# An antibody Fv against a UPF0033 domain protein

The target is a UPF0033 domain-containing protein from a Myxococcales bacterium.

Target sequence: MDLRGEICPLTFVQIKLWLEEAPIGSTLEVLLDHEPATRQIPRSLSLFGQRFDGIEEIETGLWRLELTKVTPDPTELVP

Starting heavy (HC) and light (LC) variable domains, each numbered sequentially: VH: QVQLQQWGAGLLKPSETLSLTCGVYGESLRGYFWSWVRQPPGKRLEWIGEIYYTGFPTYHPSLKSRVTISLDMSKNQFSLNLTSVTAADTAVYFCARLVPQPGDPEPPWGQGTLVTVSS VL: DIQMTQSPSFVSASVGDRVTITCRASQGVLYLLAWYQQKPGKAPKLVIYAVSILQSGVPSRFSGSGSGTEFTLTISSLQPEDFATYYCQHSYDYISFGQGTKLEIK

This is the structural model for those sequences.
């Protein structure tokens, strides 16, 4: 999933949409160039009960984030 | 029943390094963020930073130059180092699982360690 | 970076009273807002997370609401065990806490 050019909160909104369709056990690789998203996404994944698998800066200002869907979608999170 | 127990020296001189360890009992570090929070006497809670179980840390910008948070997965522990301490670092220090997850029991906190930096 | 300001700083109330505590953020924090209860000499306890979600084991008299930059914690009927200091907390970017609201017996 390529989220370059996206900013928070839209970065996690795209991940949340993928989580809603993905079966449990699915993995996702995300490309980010918005530095605050490197903090917000791992926290949001935790609130949604999903696994943050890691993050790596692959170039200056470009991050690769990995996650796994490990729980059904929580319906109680209503922003 | 997850318990966090913390230990380390509570009395420091200026310029020394604060070093605290938090042991996690009843559950693995795996799958969670693990945090350090401090509270100066009579003041608000201050978040120091966190580390994900994979070893990815985040620190508050005001402390980033002096702080290191580390994991030891084999001992199921995480630690705080804060270098070059001053009297302003006098506080009760807590380890905690601060970020909640849906369906989880109450996120656990350590008992707190009073760290005093002499003048 | 994001400053959290609570009001009031102090509340004097009786058992059975309804109490509302307000938290204002210097910028929007979305749903990344929590409330903690702390008693003297104890670690804080999570009450509300994601603005309005009640932490497991917390009594239903506690509720949270708000959006954008303004949030509230409400206790609908105070019990003796509710007298404590309450902190709001955001996790939008880094994490920071409000200055606290001390709730005391009148």
């Amino acid at each position: 999933m390529d989220l370059r050019g996206e900013i928070c909160p839209l970065t996690f909104v795209q991940i949340k949409l993928w989580l809603e369709e993905a079966p449990i056990g699915s993995t996702l690789e995300v490309l980010l160039d918005h530095e605050p998203a490197t903090r917000q996404i791992p926290r949001s994944l935790s609130l949604f009960g999903q696994r943050f698998d890691g993050i790596e800066e692959i170039e200056t200002g470009l991050w690769r984030l990995e996650l796994t869907k490990v729980t059904p979608d929580p319906t109680e999170l209503v922003p | 029943q997850v318990q966090l127990q913390q230990w380390g020296a509570g009395l420091l001189k200026p310029s020394e390094t604060l070093s605290l360890t938090c042991g996690v009992y009843g559950e693995s570090l795996r799958g969670y963020f693990w945090s350090w929070v401090r509270q100066p006497p009579g003041k608000r809670l201050e978040w120091i930073g966190e580390i994900y179980y994979t070893g990815f840390p985040t620190y508050h910008p005001s402390l980033k130059s002096r702080v290191t948070i580390s994991l030891d997965m084999s001992k199921n522990q995480f630690s705080l180092n804060l270098t070059s301490v001053t009297a302003a670092d006098t506080a009760v220090y807590f380890c905690a699982r601060l970020v909640p997850q849906p369906g989880d029991p109450e996120p656990p906190w350590g008992q707190g360690t009073l760290v005093t930096v002499s003048s | 970076d994001i400053q959290m300001t609570q009001s009031p700083s102090f509340v004097s109330a009786s058992v059975g009273d309804r109490v509302t505590i307000t938290c204002r953020a210097s910028q929007g924090v979305l749903y990344l807002l929590a409330w903690y209860q702390q008693k003297p000499g104890k670690a804080p306890k999570l009450v509300i997370y994601a603005v309005s979600i009640l932490q497991s084991g917390v009594p239903s008299r506690f509720s949270g609401s708000g959006s954008g930059t303004e949030f509230t914690l409400t206790i609908s009927s105070l019990q003796p065990e509710d007298f404590a200091t309450y902190y709001c907390q955001h996790s939008y970017d880094y994490i920071s806490f409000g200055q606290g609201t001390k709730l005391e017996i009148k």

All structures and outcomes here are computer predictions, untested by experiment.

## Around target Arg43, Ser46 and Leu77

What does HC Glu50Arg do in CDR-H2? It scores far below the starting design, which remains the reference, or best design so far. Glu50 forms a salt bridge with target Arg43, whereas the variant has no reliable docked position. Placing one positive charge against another is the likely cause.

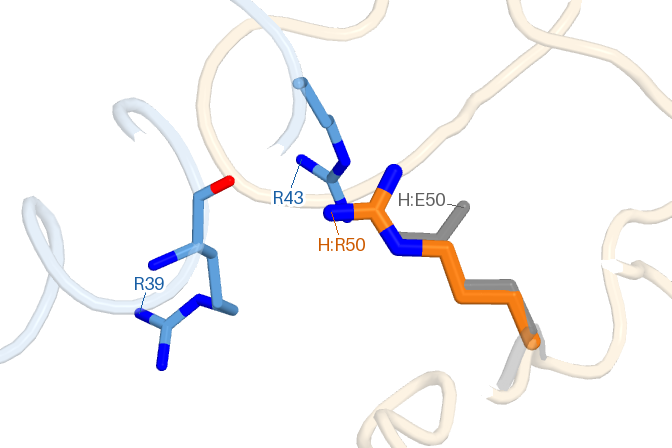
HC Glu50Arg, overlaid on the earlier pose near target Arg39 and Arg43, with the old side chain gray, the new one orange and target residues blue. Each close-up shows one of several predicted models, with close polar atoms joined by dashes; the text goes by what most predictions agree on, which may be fewer bonds.

How does LC Ile53Arg fare in CDR-L2? The modelled interface is about as good as before, and Ile53 stays. Arginine keeps the contact with target Leu77 and also reaches Thr75, while LC Leu32 meets target Gln40, all without clear benefit.

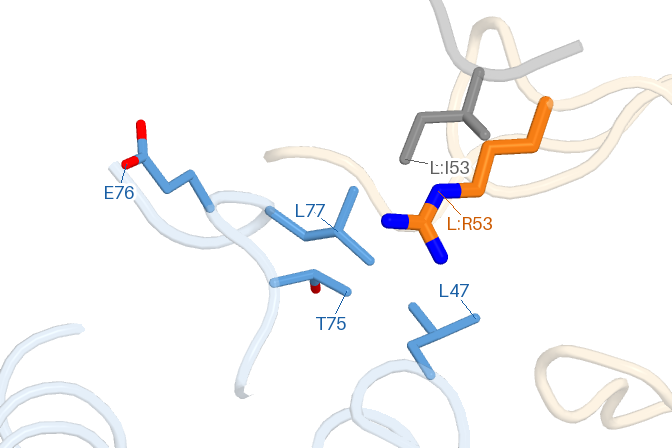
LC Ile53Arg with target Thr75, Glu76 and Leu77.

What follows from HC Gln101His in CDR-H3? It scores level with the reference and is not kept. Histidine adds some packing on target Ser46 but makes a hydrogen bond to it just as glutamine does, so the two seem interchangeable.

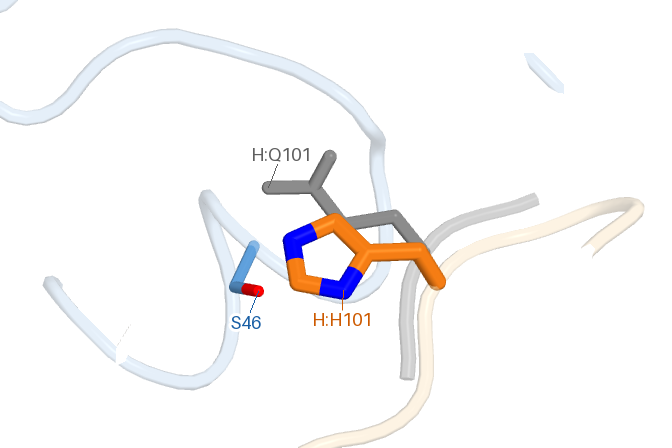
HC Gln101His with target Ser46.

And LC Ala50Ile in CDR-L2? No real difference is predicted, so Ala50 remains. Alanine only grazes target Leu77, while isoleucine rests against Leu47, Phe48 and Leu77, and HC Val99 also meets target Leu47. The contacts do not explain why this extra hydrophobic packing brings nothing.

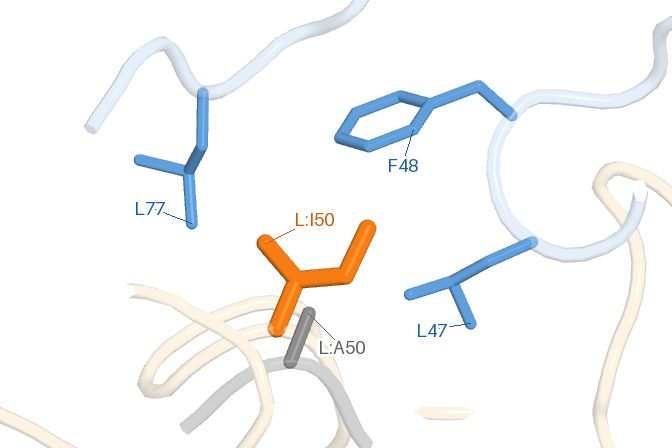
LC Ala50Ile with target Leu47, Phe48 and Leu77.

What happens with LC Tyr94Gly in CDR-L3? The modelled interface deteriorates sharply, and the mutation is dropped. Tyrosine lies against target Arg39, and with glycine no dependable complex emerges. Losing the ring probably removes support for the arginine and may also loosen the loop.

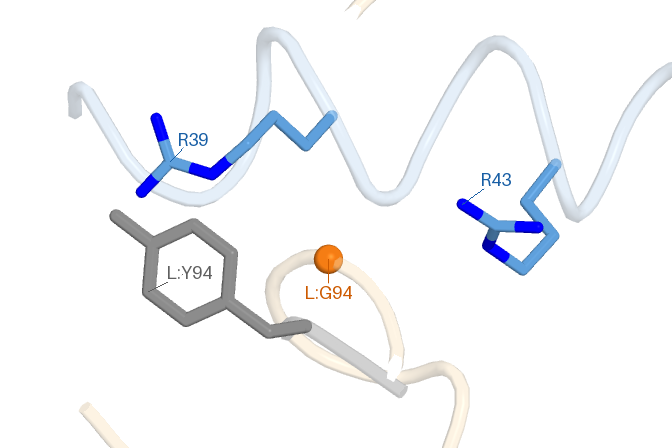
LC Tyr94Gly with target Arg39 and Arg43.

How does LC Ile53Tyr compare? This round is a tie, leaving the reference unchanged. Tyrosine retains the contact with target Leu77 and adds a hydrogen bond to the Glu76 backbone. With isoleucine, arginine and tyrosine performing alike, the position appears tolerant.

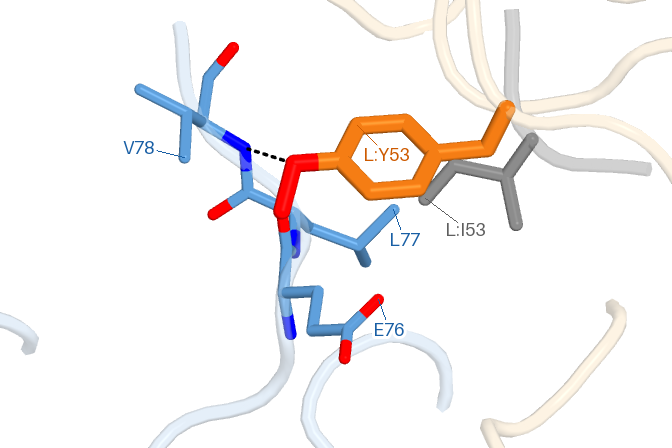
LC Ile53Tyr with target Glu76, Leu77 and Val78.

## CDR-H2 and nearby loops

What is the effect of HC Thr58Asn? It is expected to help, and the variant becomes the reference. Both side chains sit against target Arg39, but LC Tyr94 now hydrogen-bonds to that arginine, and LC Leu32 meets target Gln40. The gain may come indirectly through Tyr94, since the Leu32 contact also appears in neutral rounds.

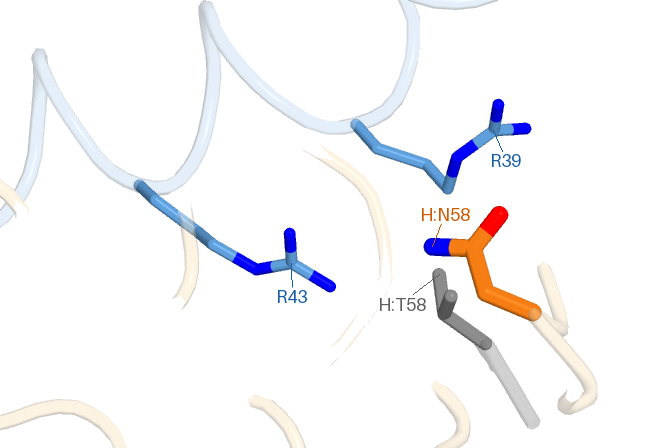
HC Thr58Asn with target Arg39 and Arg43.

What about HC Asn58Pro together with LC Leu32Ile in CDR-L1? The pair scores far below the reference and is discarded. Pro58 still touches target Arg39, while Ile32 trades target Gln40 for Leu47. LC Tyr92 swaps its backbone hydrogen bond with target Gln40 for contacts with Cys8, and LC Tyr31 leaves target Pro79. Proline may strain the backbone, or branched isoleucine may displace its neighbours, but their effects cannot be separated.

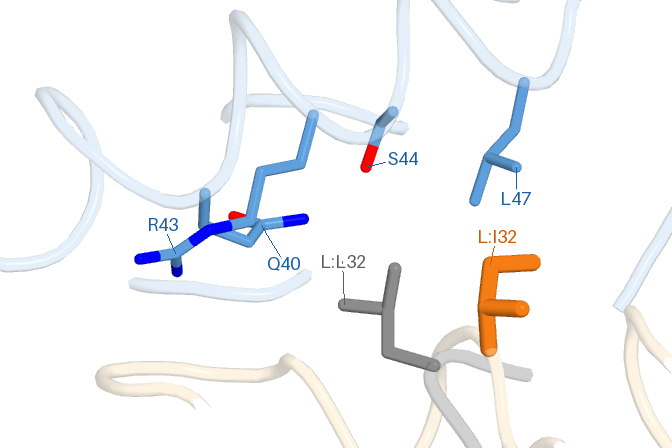
LC Leu32Ile with target Gln40, Ser44 and Leu47.

How do HC Phe56Tyr and HC Val99Thr perform together? The modelled interface improves, and both are carried forward. Tyr56 keeps the packing on target Ile55 and adds packing and a hydrogen bond with Trp63. In CDR-H3, Val99 brushes target Arg43 and Ser46, and Thr99 brushes only Ser46. The tyrosine hydroxyl is a plausible contributor, though this round isolates neither mutation.

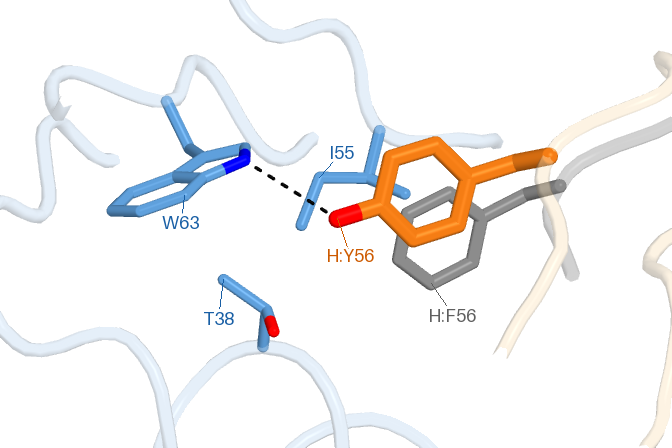
HC Phe56Tyr with target Thr38, Ile55 and Trp63.

## CDR-H3 and CDR-H2 around target residues 46 to 63

What does HC Gln101Arg bring? It scores above the reference and replaces it. Glutamine by now only skims target Ser46, whereas arginine lies against Gly49 and hydrogen-bonds to the backbone of Gly49 and Gln50. Its long, donor-rich side chain seems suited to reaching these loop carbonyls.

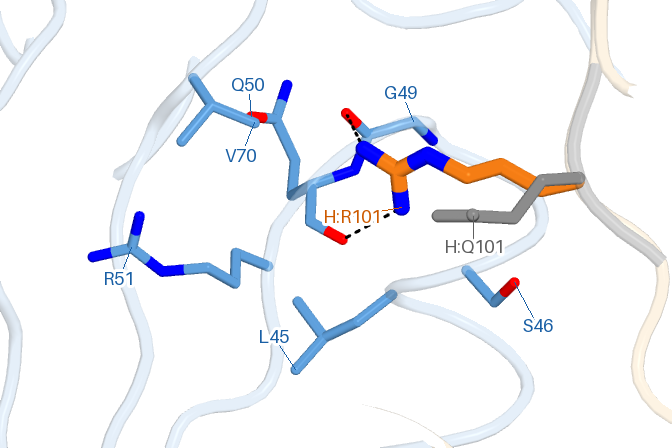
HC Gln101Arg with target Ser46, Gly49 and Gln50.

Where does HC Tyr56Ile land? It is expected to hurt, so Tyr56 stays. Isoleucine still touches target Ile55 but loses the packing and hydrogen bond with Trp63. This suggests that hydrophobicity alone falls short of what a ring with a polar tip offers.

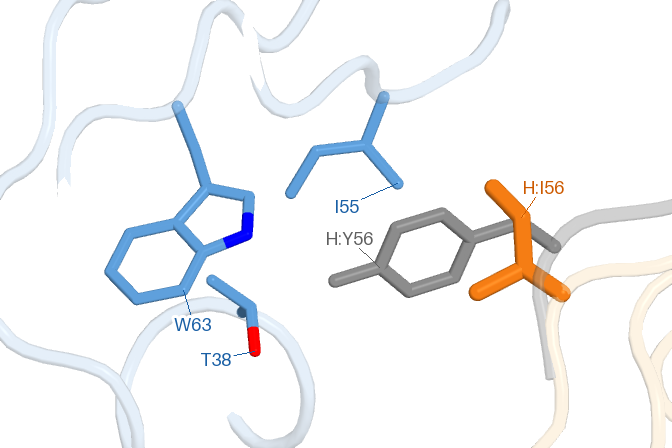
HC Tyr56Ile with target Ile55 and Trp63.

What comes of HC Arg101Ser? It scores about even with the reference, which keeps Arg101. Serine gives up the bonds to target Gly49 and Gln50 but bonds to the Ser46 backbone. Length and charge therefore look dispensable, and a hydrogen bond to the target backbone may be what counts.

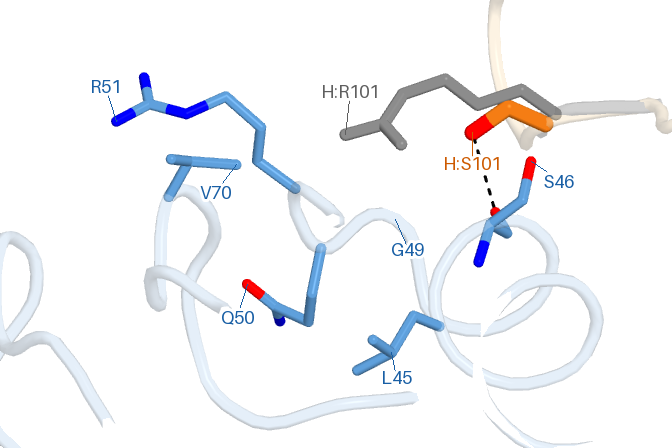
HC Arg101Ser with target Ser46, Gly49 and Gln50.

How does the interface respond to HC Tyr52Glu? It deteriorates in the model, and Tyr52 is retained. Glutamate touches target Phe52 and Ile55 but lacks tyrosine's hydrogen bond to the Phe52 backbone. LC Tyr94 also loses its bond to target Arg39. New bonds from HC Tyr53 to target Asp53 and from LC Asp93 to target Arg39 do not compensate. A charge probably suits this hydrophobic patch poorly.

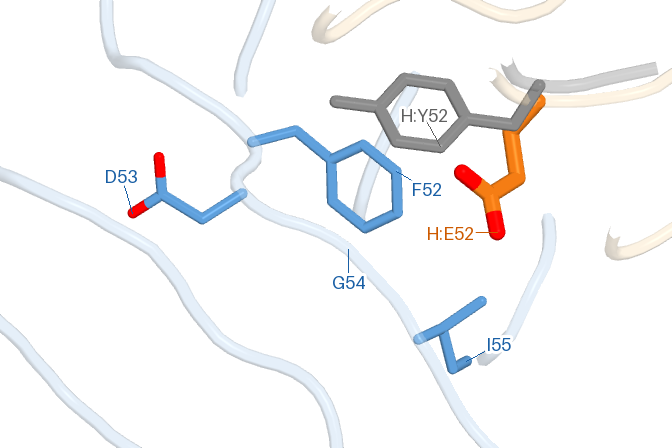
HC Tyr52Glu with target Phe52, Asp53 and Ile55.

What does HC Pro102Ala do? It is expected to hurt badly and is set aside. Proline rests on target Leu47, while alanine makes only glancing contact with Ser46, Leu47 and Leu77. HC Tyr56 also loses target Trp63, and HC Arg101 loses its bond to target Gln50. These wider losses suggest that proline's rigidity shapes CDR-H3 and helps seat the heavy chain.

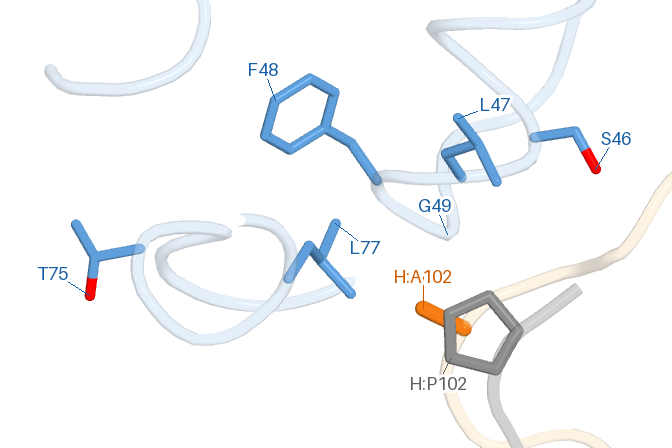
HC Pro102Ala with target Ser46, Leu47 and Leu77.

And HC Arg101Tyr combined with LC Ile53Leu? The combination scores below the reference, and neither is kept. Tyr101 lies on target Ser46 without arginine's backbone bonds, while Leu53, like isoleucine, scarcely reaches target Leu77. HC Pro102 gains target Gly49, but HC Tyr56 stops packing on target Trp63. The earlier tolerance at LC position 53 makes Tyr101 the likelier cause, though it is not tested alone.

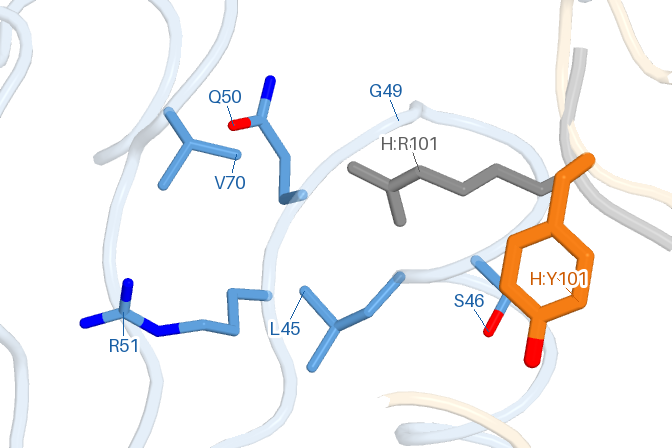
HC Arg101Tyr with target Ser46, Gly49 and Gln50.

## The light chain near target Gln40

What is the result of LC Tyr92Val in CDR-L3? The modelled interface holds steady, and Tyr92 remains. Valine loses the packing on target Gln40 but keeps the hydrogen bond made by its own backbone, so the main chain seems to matter more than the ring.

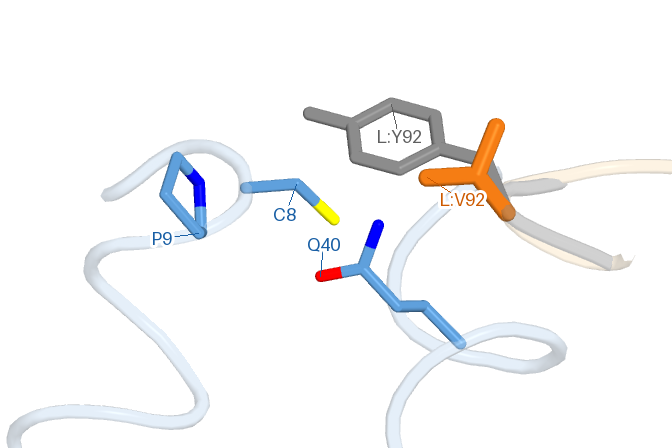
LC Tyr92Val with target Cys8, Pro9 and Gln40.

How do HC Thr99Gly and LC Leu32Arg fare as a pair? They score below the reference and are not adopted. Arg32 keeps leucine's contact with target Gln40, reaches Pro79 and hydrogen-bonds to Ser44. Position 99 now brushes target Leu47 instead of Arg43 and Ser46. The antibody shifts: HC Gly31 bonds to target Ser46, HC Phe33 trades target Phe52 for Arg43 and Ser46, and HC Tyr56 loses target Trp63. Either glycine's flexibility or arginine's bulk could be responsible.

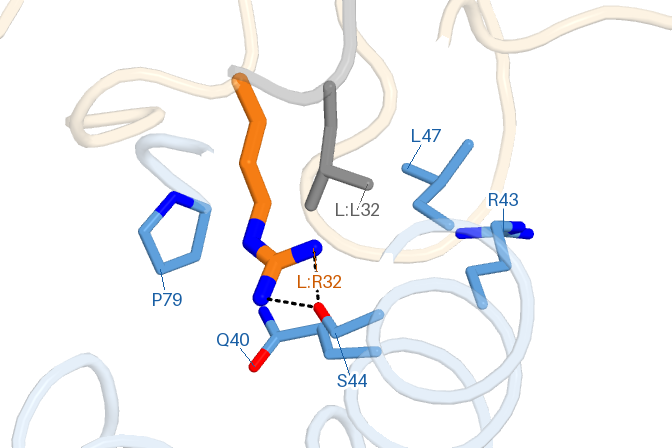
LC Leu32Arg with target Gln40, Ser44 and Pro79.

## The whole interface

The best design carries HC Phe56Tyr, Thr58Asn, Val99Thr and Gln101Arg, with the light chain unchanged. It scores far above the start, and its interface is predicted with confidence.

Its sequence: VH: QVQLQQWGAGLLKPSETLSLTCGVYGESLRGYFWSWVRQPPGKRLEWIGEIYYTGYPNYHPSLKSRVTISLDMSKNQFSLNLTSVTAADTAVYFCARLTPRPGDPEPPWGQGTLVTVSS VL: DIQMTQSPSFVSASVGDRVTITCRASQGVLYLLAWYQQKPGKAPKLVIYAVSILQSGVPSRFSGSGSGTEFTLTISSLQPEDFATYYCQHSYDYISFGQGTKLEIK

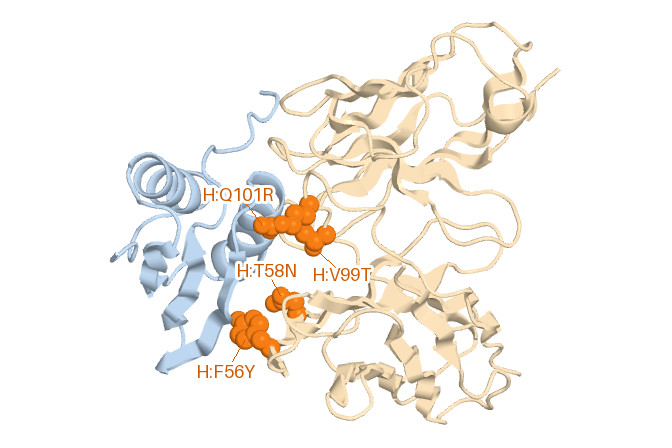
The final complex, with the target pale blue, the binder pale orange and the mutated side chains as orange spheres.

The predictions favor acidic partners for the target's helical arginines: HC Glu50 for Arg43 and LC Asp93 for Arg39. The ring of LC Tyr94 and a small polar residue at HC 58 also flank target Arg39. Along the target's strands, they favor tyrosines that both pack and hydrogen-bond, with HC Tyr52 at Phe52 and HC Tyr56 at Ile55 and Trp63.

In CDR-H3, they favor proline at HC 102 against target Leu47, and arginine or serine at HC 101 bonding to the target backbone. LC Tyr31 and HC Phe33 supply further aromatic packing, though neither is varied. LC positions 50, 53 and 92 accept the substitutions tried singly, without gain.

The predictions argue against a positive charge at HC 50, an acid at HC 52, and removing the ring at HC 56, HC 102 or LC 94. They also counsel caution with the pairs involving LC 32, where new contacts come at the cost of established ones.